Editing a nanobody against a DUF1653 domain-containing protein

The starting design is a nanobody (VHH) that sits across a helical patch and neighbouring strands of its target, a DUF1653 domain-containing protein.

Starting nanobody: QLQLVESGGGLVQAGGSLRLSCTASGSTEDMGWFRQGPGKEREFVAYINESGGSTYYADSVKGRFTISRDNAKNTLYLQMNSLKSEDTAVYYCAAATEEYDDGPVWGKGTRVTVSS

Target: MTTMKKPDIGTKMYFVCEHLYCIPNHAGPVKEYCVCEAEVVGFFTGGYTEVQLVGDDPNGHRTPYYFKLSEIGERVFYAPEEAAGYAQTLTVRYERIWGWLGAPDIPMRRPWENLLKSRKEGTT

Computed backbone of the complex, before any changes:
Amino acid sequence: MTTMKKPDIGTKMYFVCEHLYCIPNHAGPVKEYCVCEAEVVGFFTGGYTEVQLVGDDPNGHRTPYYFKLSEIGERVFYAPEEAAGYAQTLTVRYERIWGWLGAPDIPMRRPWENLLKSRKEGTT
Amino acid sequence: QLQLVESGGGLVQAGGSLRLSCTASGSTEDMGWFRQGPGKEREFVAYINESGGSTYYADSVKGRFTISRDNAKNTLYLQMNSLKSEDTAVYYCAAATEEYDDGPVWGKGTRVTVSS
């Protein structure tokens, strides 16, 4: 009988957030799949185990997040590069579906760079 | 197969209001409203993400139109206020779904005519 290993409290984990916003001097909106960083703070157990994390959303607001333990490696990751790879996959799919229609564009970016460069609270 | 059915179109005088609805036969991801006026190409009107937390509007309708969704009813709305003759078009609902990657699923459209 094999159970998935819980991450330790305090472990940094990474997942994809969605951010839709306007940039001054740019025509139209941008939509961005960002890599968000959060810290494991606890677990909730019922029919399955949820990992509770706390970190900043793309606007810098301290936010709780919840993922099933089974979602580690699929939607929430130990390595920021894995989350960035997933964000790129979502970006390509979004452009395939919406990109020819005048809906919000996604600039081609490395989402972890936007997370790491634009956040000022990463030292706390 | 996901199906989208628009309703709420009709004839309205300039300055008036209409509310369009789009009911989906199942769960959807991001959704949007598009329109095609006489002799024009289909153009973007408004977009809403899956949760409803993020919205965006074409400049021509910003401040006059409001997109919203009720995921419990699988329904997308477009509240259109301060209507102008330039808003005359067939309005189309569009939705992304897990089952299709080649573009959104489209409704058949509902006609809006704004008279002066």

Residues are numbered sequentially along each chain, not by an antibody scheme. On the helical patch, the target's Ile97, Trp98 and Leu101 form a hydrophobic surface covered by the binder's Phe34, Ala94, Ala96, Pro104 and Trp106. Beside it, target Arg93 forms salt bridges with binder Glu29 and Asp101. On the strands, binder Asp30 pairs with target Lys31, while binder Tyr47, Ser54 and Tyr56 lie over target Leu20, Cys22, Gly28 and Pro29.

Each design makes one edit to the incumbent, the best design so far. Every structure and outcome here is a computed view of the interface, with no laboratory measurement behind it.

What comes of phenylalanine in place of Tyr47, a binder residue that rests on target Leu20 and hydrogen bonds to target Lys31?

Prediction: The modelled interface improves greatly, and this design becomes the incumbent. Phe47 gives up the hydrogen bond and settles against the target's Pro29, Trp98 and Leu101. Elsewhere, binder Asp101 loses its salt bridge to target Arg93 and meets Ile97. Without its hydroxyl, the ring probably fits more easily into the nonpolar surface between the strands and the helical patch.

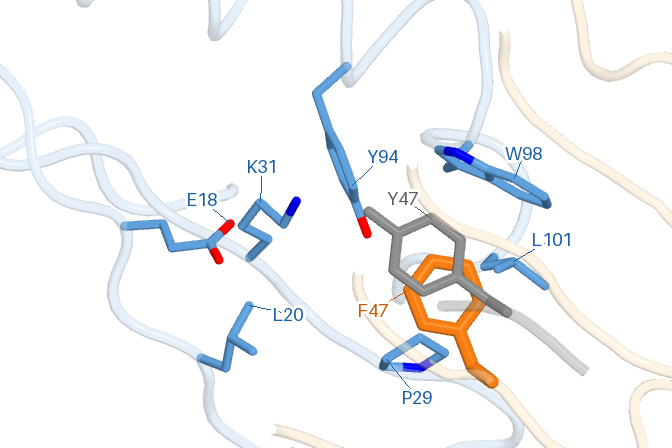
Phenylalanine (orange) in place of binder Tyr47 (gray), with target residues in blue, including Leu20, Pro29, Lys31, Trp98 and Leu101. These views use one predicted model apiece and draw its polar contacts as dashes; the text counts only contacts that most of the models share.

With Phe47 carried forward, what about lysine in place of Ser54, which touches target Leu20?

Prediction: This edit is expected to hurt. Lys54 still touches Leu20 but finds no new partner, and binder Asp101 parts from target Ile97. A long, charged side chain may be a poor neighbour for the leucine.

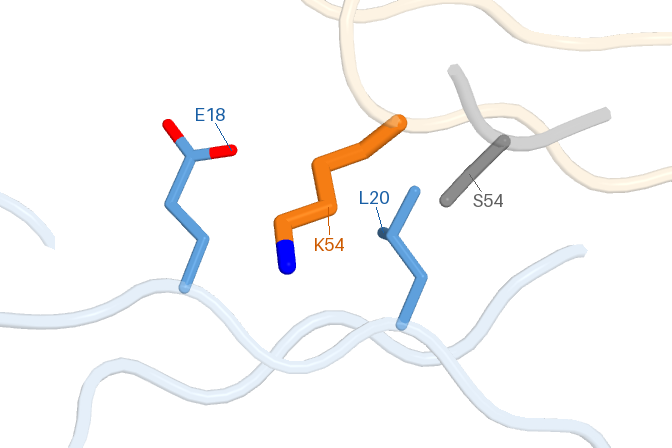
Lysine in place of binder Ser54, with target Glu18 and Leu20.

Binder Asp30 forms a salt bridge with target Lys31 and lies against Trp98. How does glutamate in place of Asp30 fare?

Prediction: The modelled interface deteriorates. Glu30 keeps both interactions, reaches target Tyr94 and adds a hydrogen bond to Trp98, so the contacts alone do not explain the result. The longer side chain may be harder to accommodate.

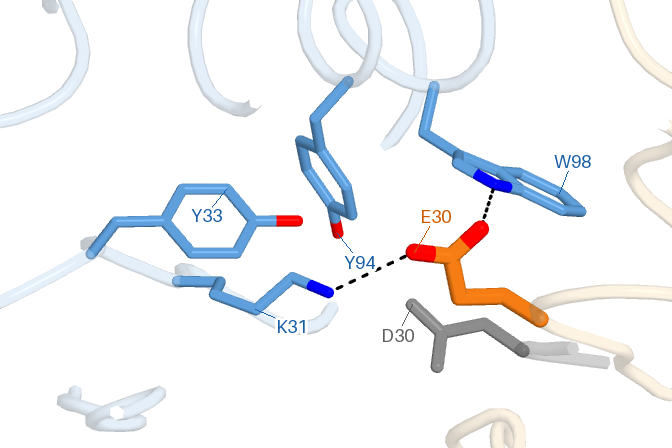
Glutamate in place of binder Asp30, with target Lys31, Tyr33, Tyr94 and Trp98.

What about asparagine in place of Asp30, at the same spot beside target Lys31 and Trp98?

Prediction: It is predicted to diminish binding sharply. The nanobody cannot be placed reliably, so its new contacts are unknown. Asparagine is about the size of aspartate but neutral, which suggests that the negative charge facing Lys31 matters.

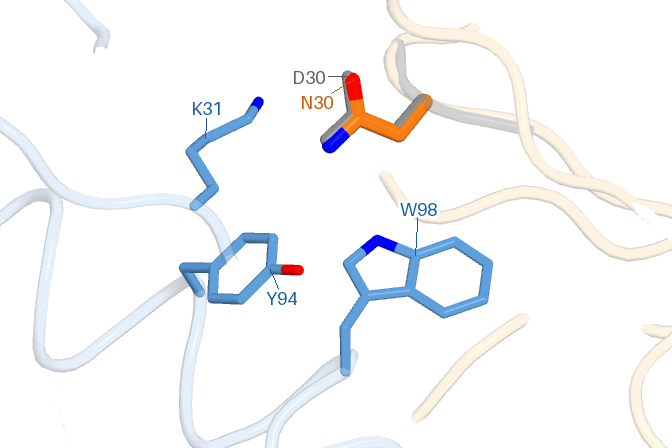
Asparagine in place of binder Asp30, laid onto the incumbent's pose, with target Lys31, Tyr94 and Trp98.

Binder Ala96 sits against target Ile97 and Trp98. What happens with tyrosine in place of Ala96?

Prediction: The edit is expected to hurt badly, and no dependable arrangement of the complex emerges. Alanine offers only a methyl group, and the surfaces probably meet too closely here to admit a ring.

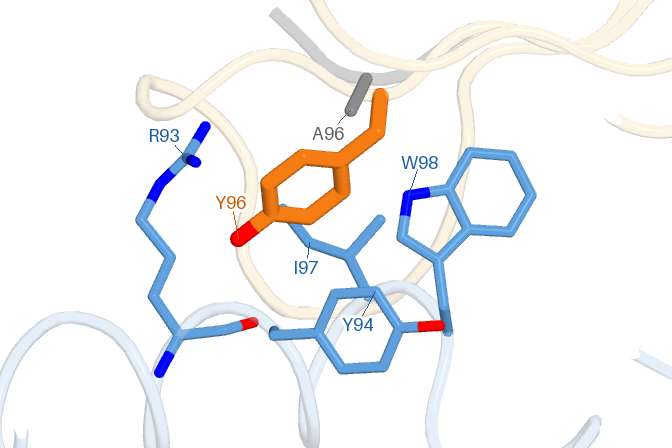
Tyrosine in place of binder Ala96, overlaid on the incumbent's pose, with target Arg93, Tyr94, Ile97 and Trp98.

How does the design respond to tyrosine in place of Asp30, the partner of target Lys31 and neighbour of Trp98?

Prediction: The modelled interface deteriorates severely, leaving the binder's position uncertain. Tyrosine removes the charge and adds bulk. Taken with glutamate and asparagine, it suggests that this site prefers a side chain both short and acidic.

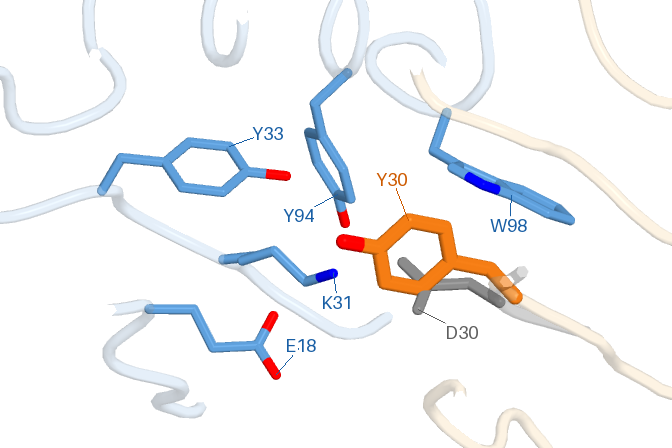
Tyrosine in place of binder Asp30, laid onto the incumbent's pose, with target Glu18, Lys31, Tyr33, Tyr94 and Trp98.

Binder Pro104 also lies on target Ile97 and Trp98. What does phenylalanine in place of Pro104 do?

Prediction: Binding is predicted to diminish greatly, and the model is too unsure of the complex to supply contacts. Phenylalanine is hydrophobic, but it may be too large, and it lacks proline's restraint on the backbone of this loop.

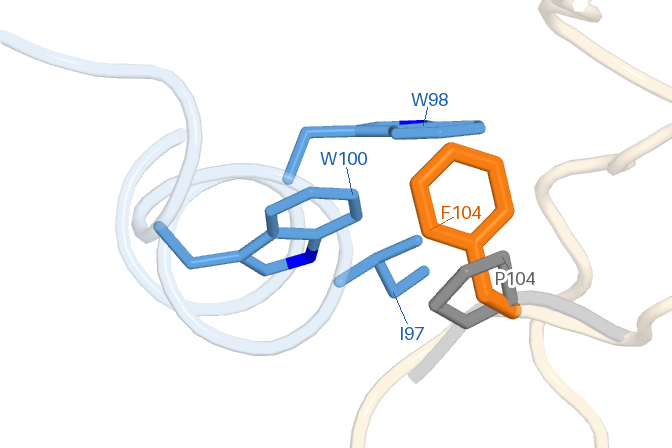
Phenylalanine in place of binder Pro104, overlaid on the incumbent's pose, with target Ile97, Trp98 and Trp100.

Next door, binder Gly103 only grazes target Arg96 and Ile97. What follows from tyrosine in place of Gly103?

Prediction: The change is expected to hurt. Tyr103 merely brushes Ile97. Target Arg93 gains a backbone hydrogen bond with binder Tyr100 and a salt bridge with Asp101, while binder Tyr56 leaves target Cys22 and binder Asp101 leaves target Ile97. The ring seems to shift the fit while burying little of itself.

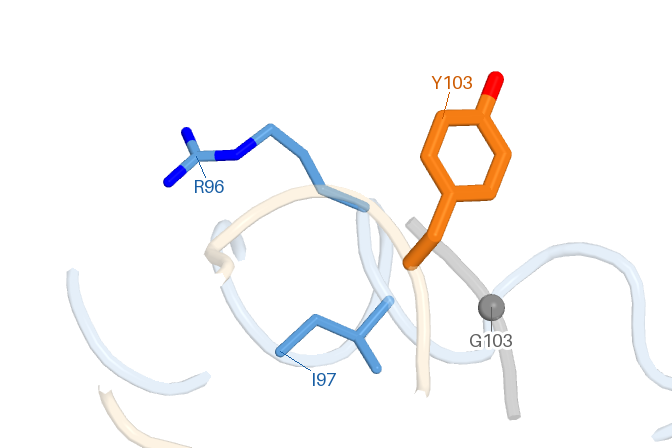
Tyrosine in place of binder Gly103, with target Arg96 and Ile97.

What about glycine in place of Pro104, whose ring meets target Ile97 and Trp98?

Prediction: Here the modelled interface deteriorates drastically, with no trustworthy placement of the binder. Glycine cannot crowd the target, so excess bulk is not the only way to upset this position. Loss of proline's nonpolar contact, its stiffness or both is the likely cause.

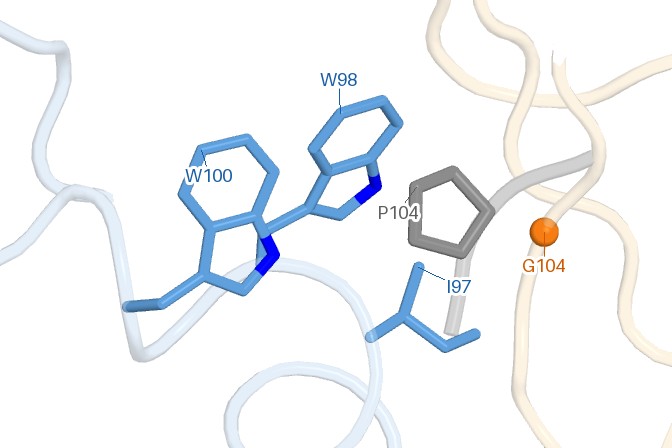
Glycine in place of binder Pro104, laid onto the incumbent's pose, with target Ile97, Trp98 and Trp100.

What is the effect of tryptophan in place of Ala96, whose methyl group touches target Ile97 and Trp98?

Prediction: It is predicted to diminish binding steeply, and how the proteins would meet is unresolved. As with tyrosine, a large aromatic group probably has no room here.

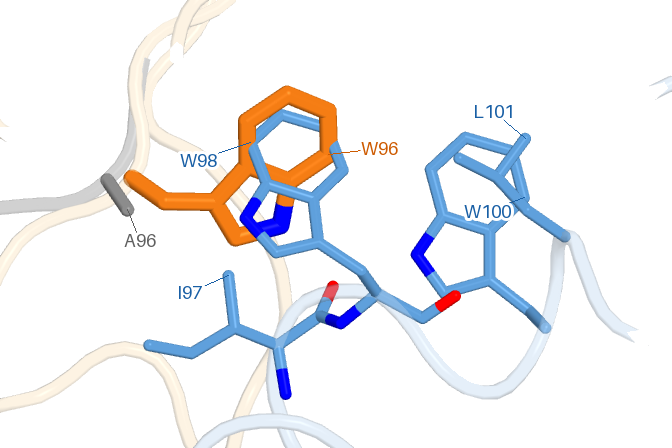
Tryptophan in place of binder Ala96, overlaid on the incumbent's pose, with target Ile97, Trp98, Trp100 and Leu101.

How does methionine in place of Pro104 fare at the contact with target Ile97 and Trp98?

Prediction: This too is expected to hurt a great deal, and the resulting structure is too uncertain to read. With aromatic, minimal and flexible nonpolar replacements all faring poorly, proline's particular shape and backbone geometry appear to be what counts.

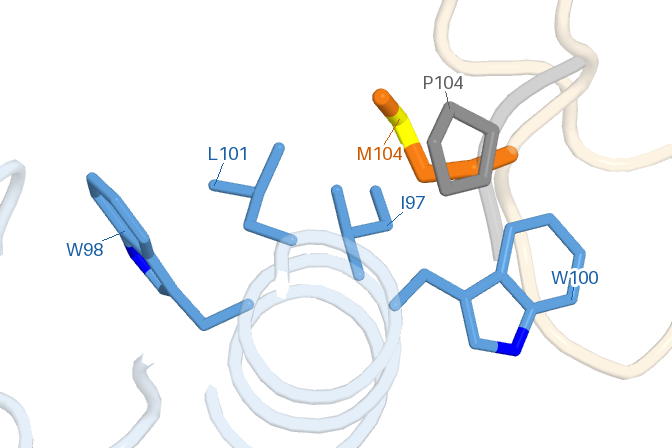
Methionine in place of binder Pro104, with target Ile97, Trp98, Trp100 and Leu101.

Binder Ala95 has only glancing contact with target Trp98. What happens with methionine in place of Ala95?

Prediction: The modelled interface deteriorates greatly, and no clear docking position remains. So faint a contact does not explain this. Ala95 may point into the nanobody itself, where a larger residue could disturb the loop that carries Ala96 and Pro104.

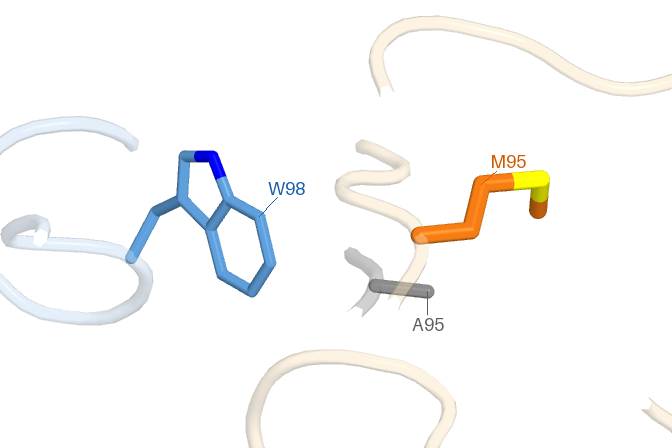
Methionine in place of binder Ala95, with target Trp98.

What does arginine in place of Ser54 do at the contact with target Leu20?

Prediction: The edit is predicted to diminish binding. Arg54 stays on Leu20 without forming a salt bridge to nearby target Glu18. Binder Phe44 loses touch with target Leu101, and binder Asp101 trades target Ile97 for a salt bridge with Arg93. As with lysine, length and positive charge seem to bring a cost with no local return.

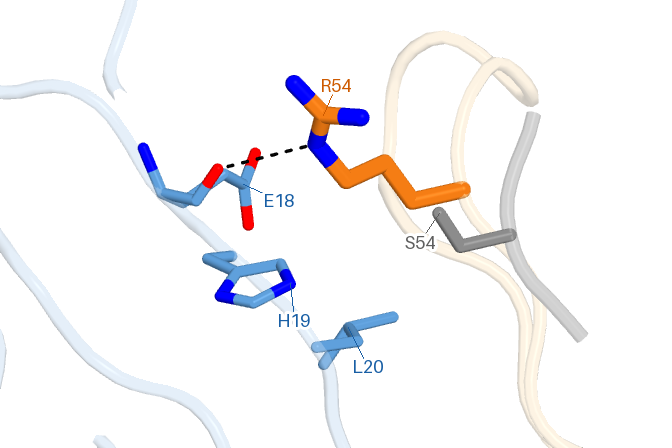
Arginine in place of binder Ser54, with target Glu18, His19 and Leu20.

In the incumbent, binder Tyr56 rests on target Cys22 and Pro29. What comes of valine in place of Tyr56?

Prediction: This edit is expected to help, and the design with Phe47 and Val56 becomes the incumbent. Val56 keeps Pro29 and exchanges Cys22 for target Leu20 and Tyr21, although binder Phe44 and Phe47 both come away from target Leu101. The compact, branched side chain may nest more closely against the strands.

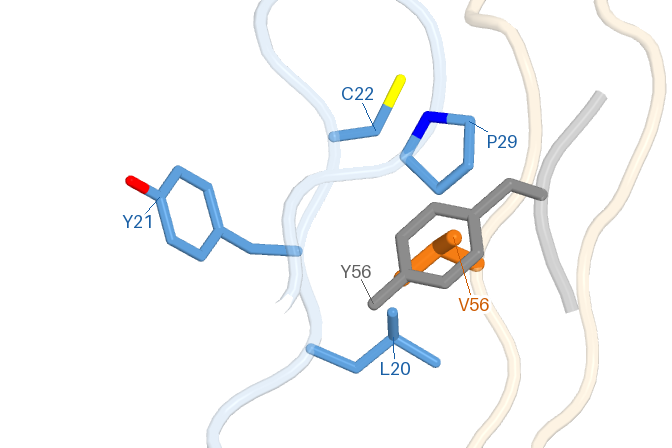
Valine in place of binder Tyr56, with target Leu20, Tyr21, Cys22 and Pro29.

On this incumbent, what about serine in place of Gly103, which skims target Arg96 and Ile97?

Prediction: The modelled interface is essentially unchanged, and the edit is not kept. Ser103 touches the same residues just as lightly. This peripheral position seems to tolerate a small side chain better than it does tyrosine.

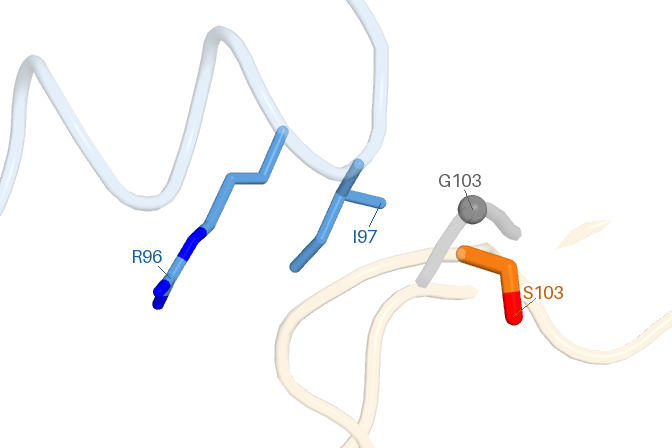
Serine in place of binder Gly103, with target Arg96 and Ile97.

Binder Thr97 makes a backbone hydrogen bond to target Arg93. What does tyrosine in place of Thr97 do?

Prediction: Binding is predicted to stay about level, so the incumbent stands. Tyr97 makes the same hydrogen bond, and binder Asp30 comes close to the like-charged target Glu18. A contact made through the backbone probably depends little on the side chain.

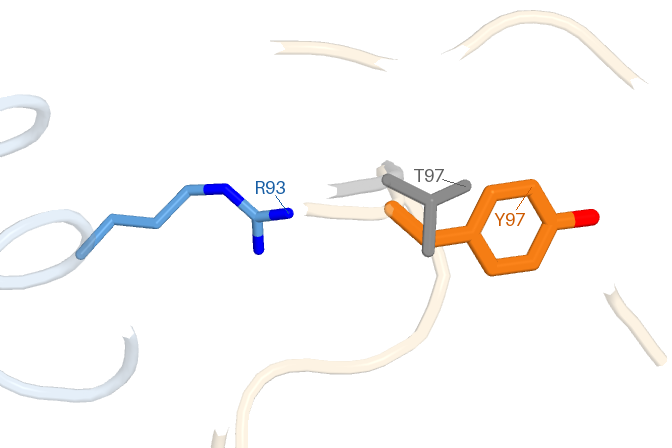
Tyrosine in place of binder Thr97, with target Arg93.

The best design overall has phenylalanine in place of Tyr47 and valine in place of Tyr56. Together these edits are predicted to boost binding greatly over the start, though the modelled interface carries only moderate confidence.

Final nanobody: QLQLVESGGGLVQAGGSLRLSCTASGSTEDMGWFRQGPGKEREFVAFINESGGSTVYADSVKGRFTISRDNAKNTLYLQMNSLKSEDTAVYYCAAATEEYDDGPVWGKGTRVTVSS

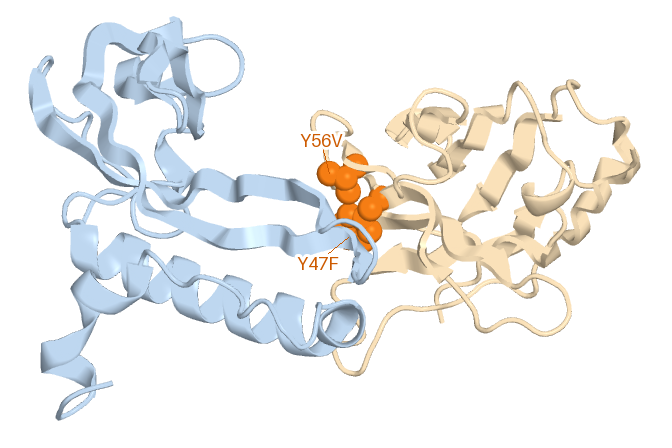
The whole final complex, with the target in pale blue, the binder in pale orange, and binder Phe47 and Val56 as orange spheres.

What does this target want from a binder? The predictions favor a close nonpolar fit around target Trp98, supplied by the binder's Phe34, Phe47, Ala94, Ala96 and Pro104. They favor phenylalanine over tyrosine at binder position 47, where the final design's ring spans target Leu20, Pro29, Tyr94 and Trp98, and a compact hydrophobic residue at position 56, against target Leu20, Tyr21 and Pro29. At binder position 30 they prefer a short acid facing target Lys31. Binder Glu29 and Asp101 pair with target Arg93 and Arg96 in the final model, though no edit tests their importance.

The predictions disfavor bulky replacements for binder Ala95, Ala96 and Gly103, long basic side chains at position 54, and every tested substitute for Asp30 or Pro104. Serine at 103 and tyrosine at 97 are tolerated without benefit. Overall they favor fit over size, since no edit that enlarges a side chain improves the modelled interface.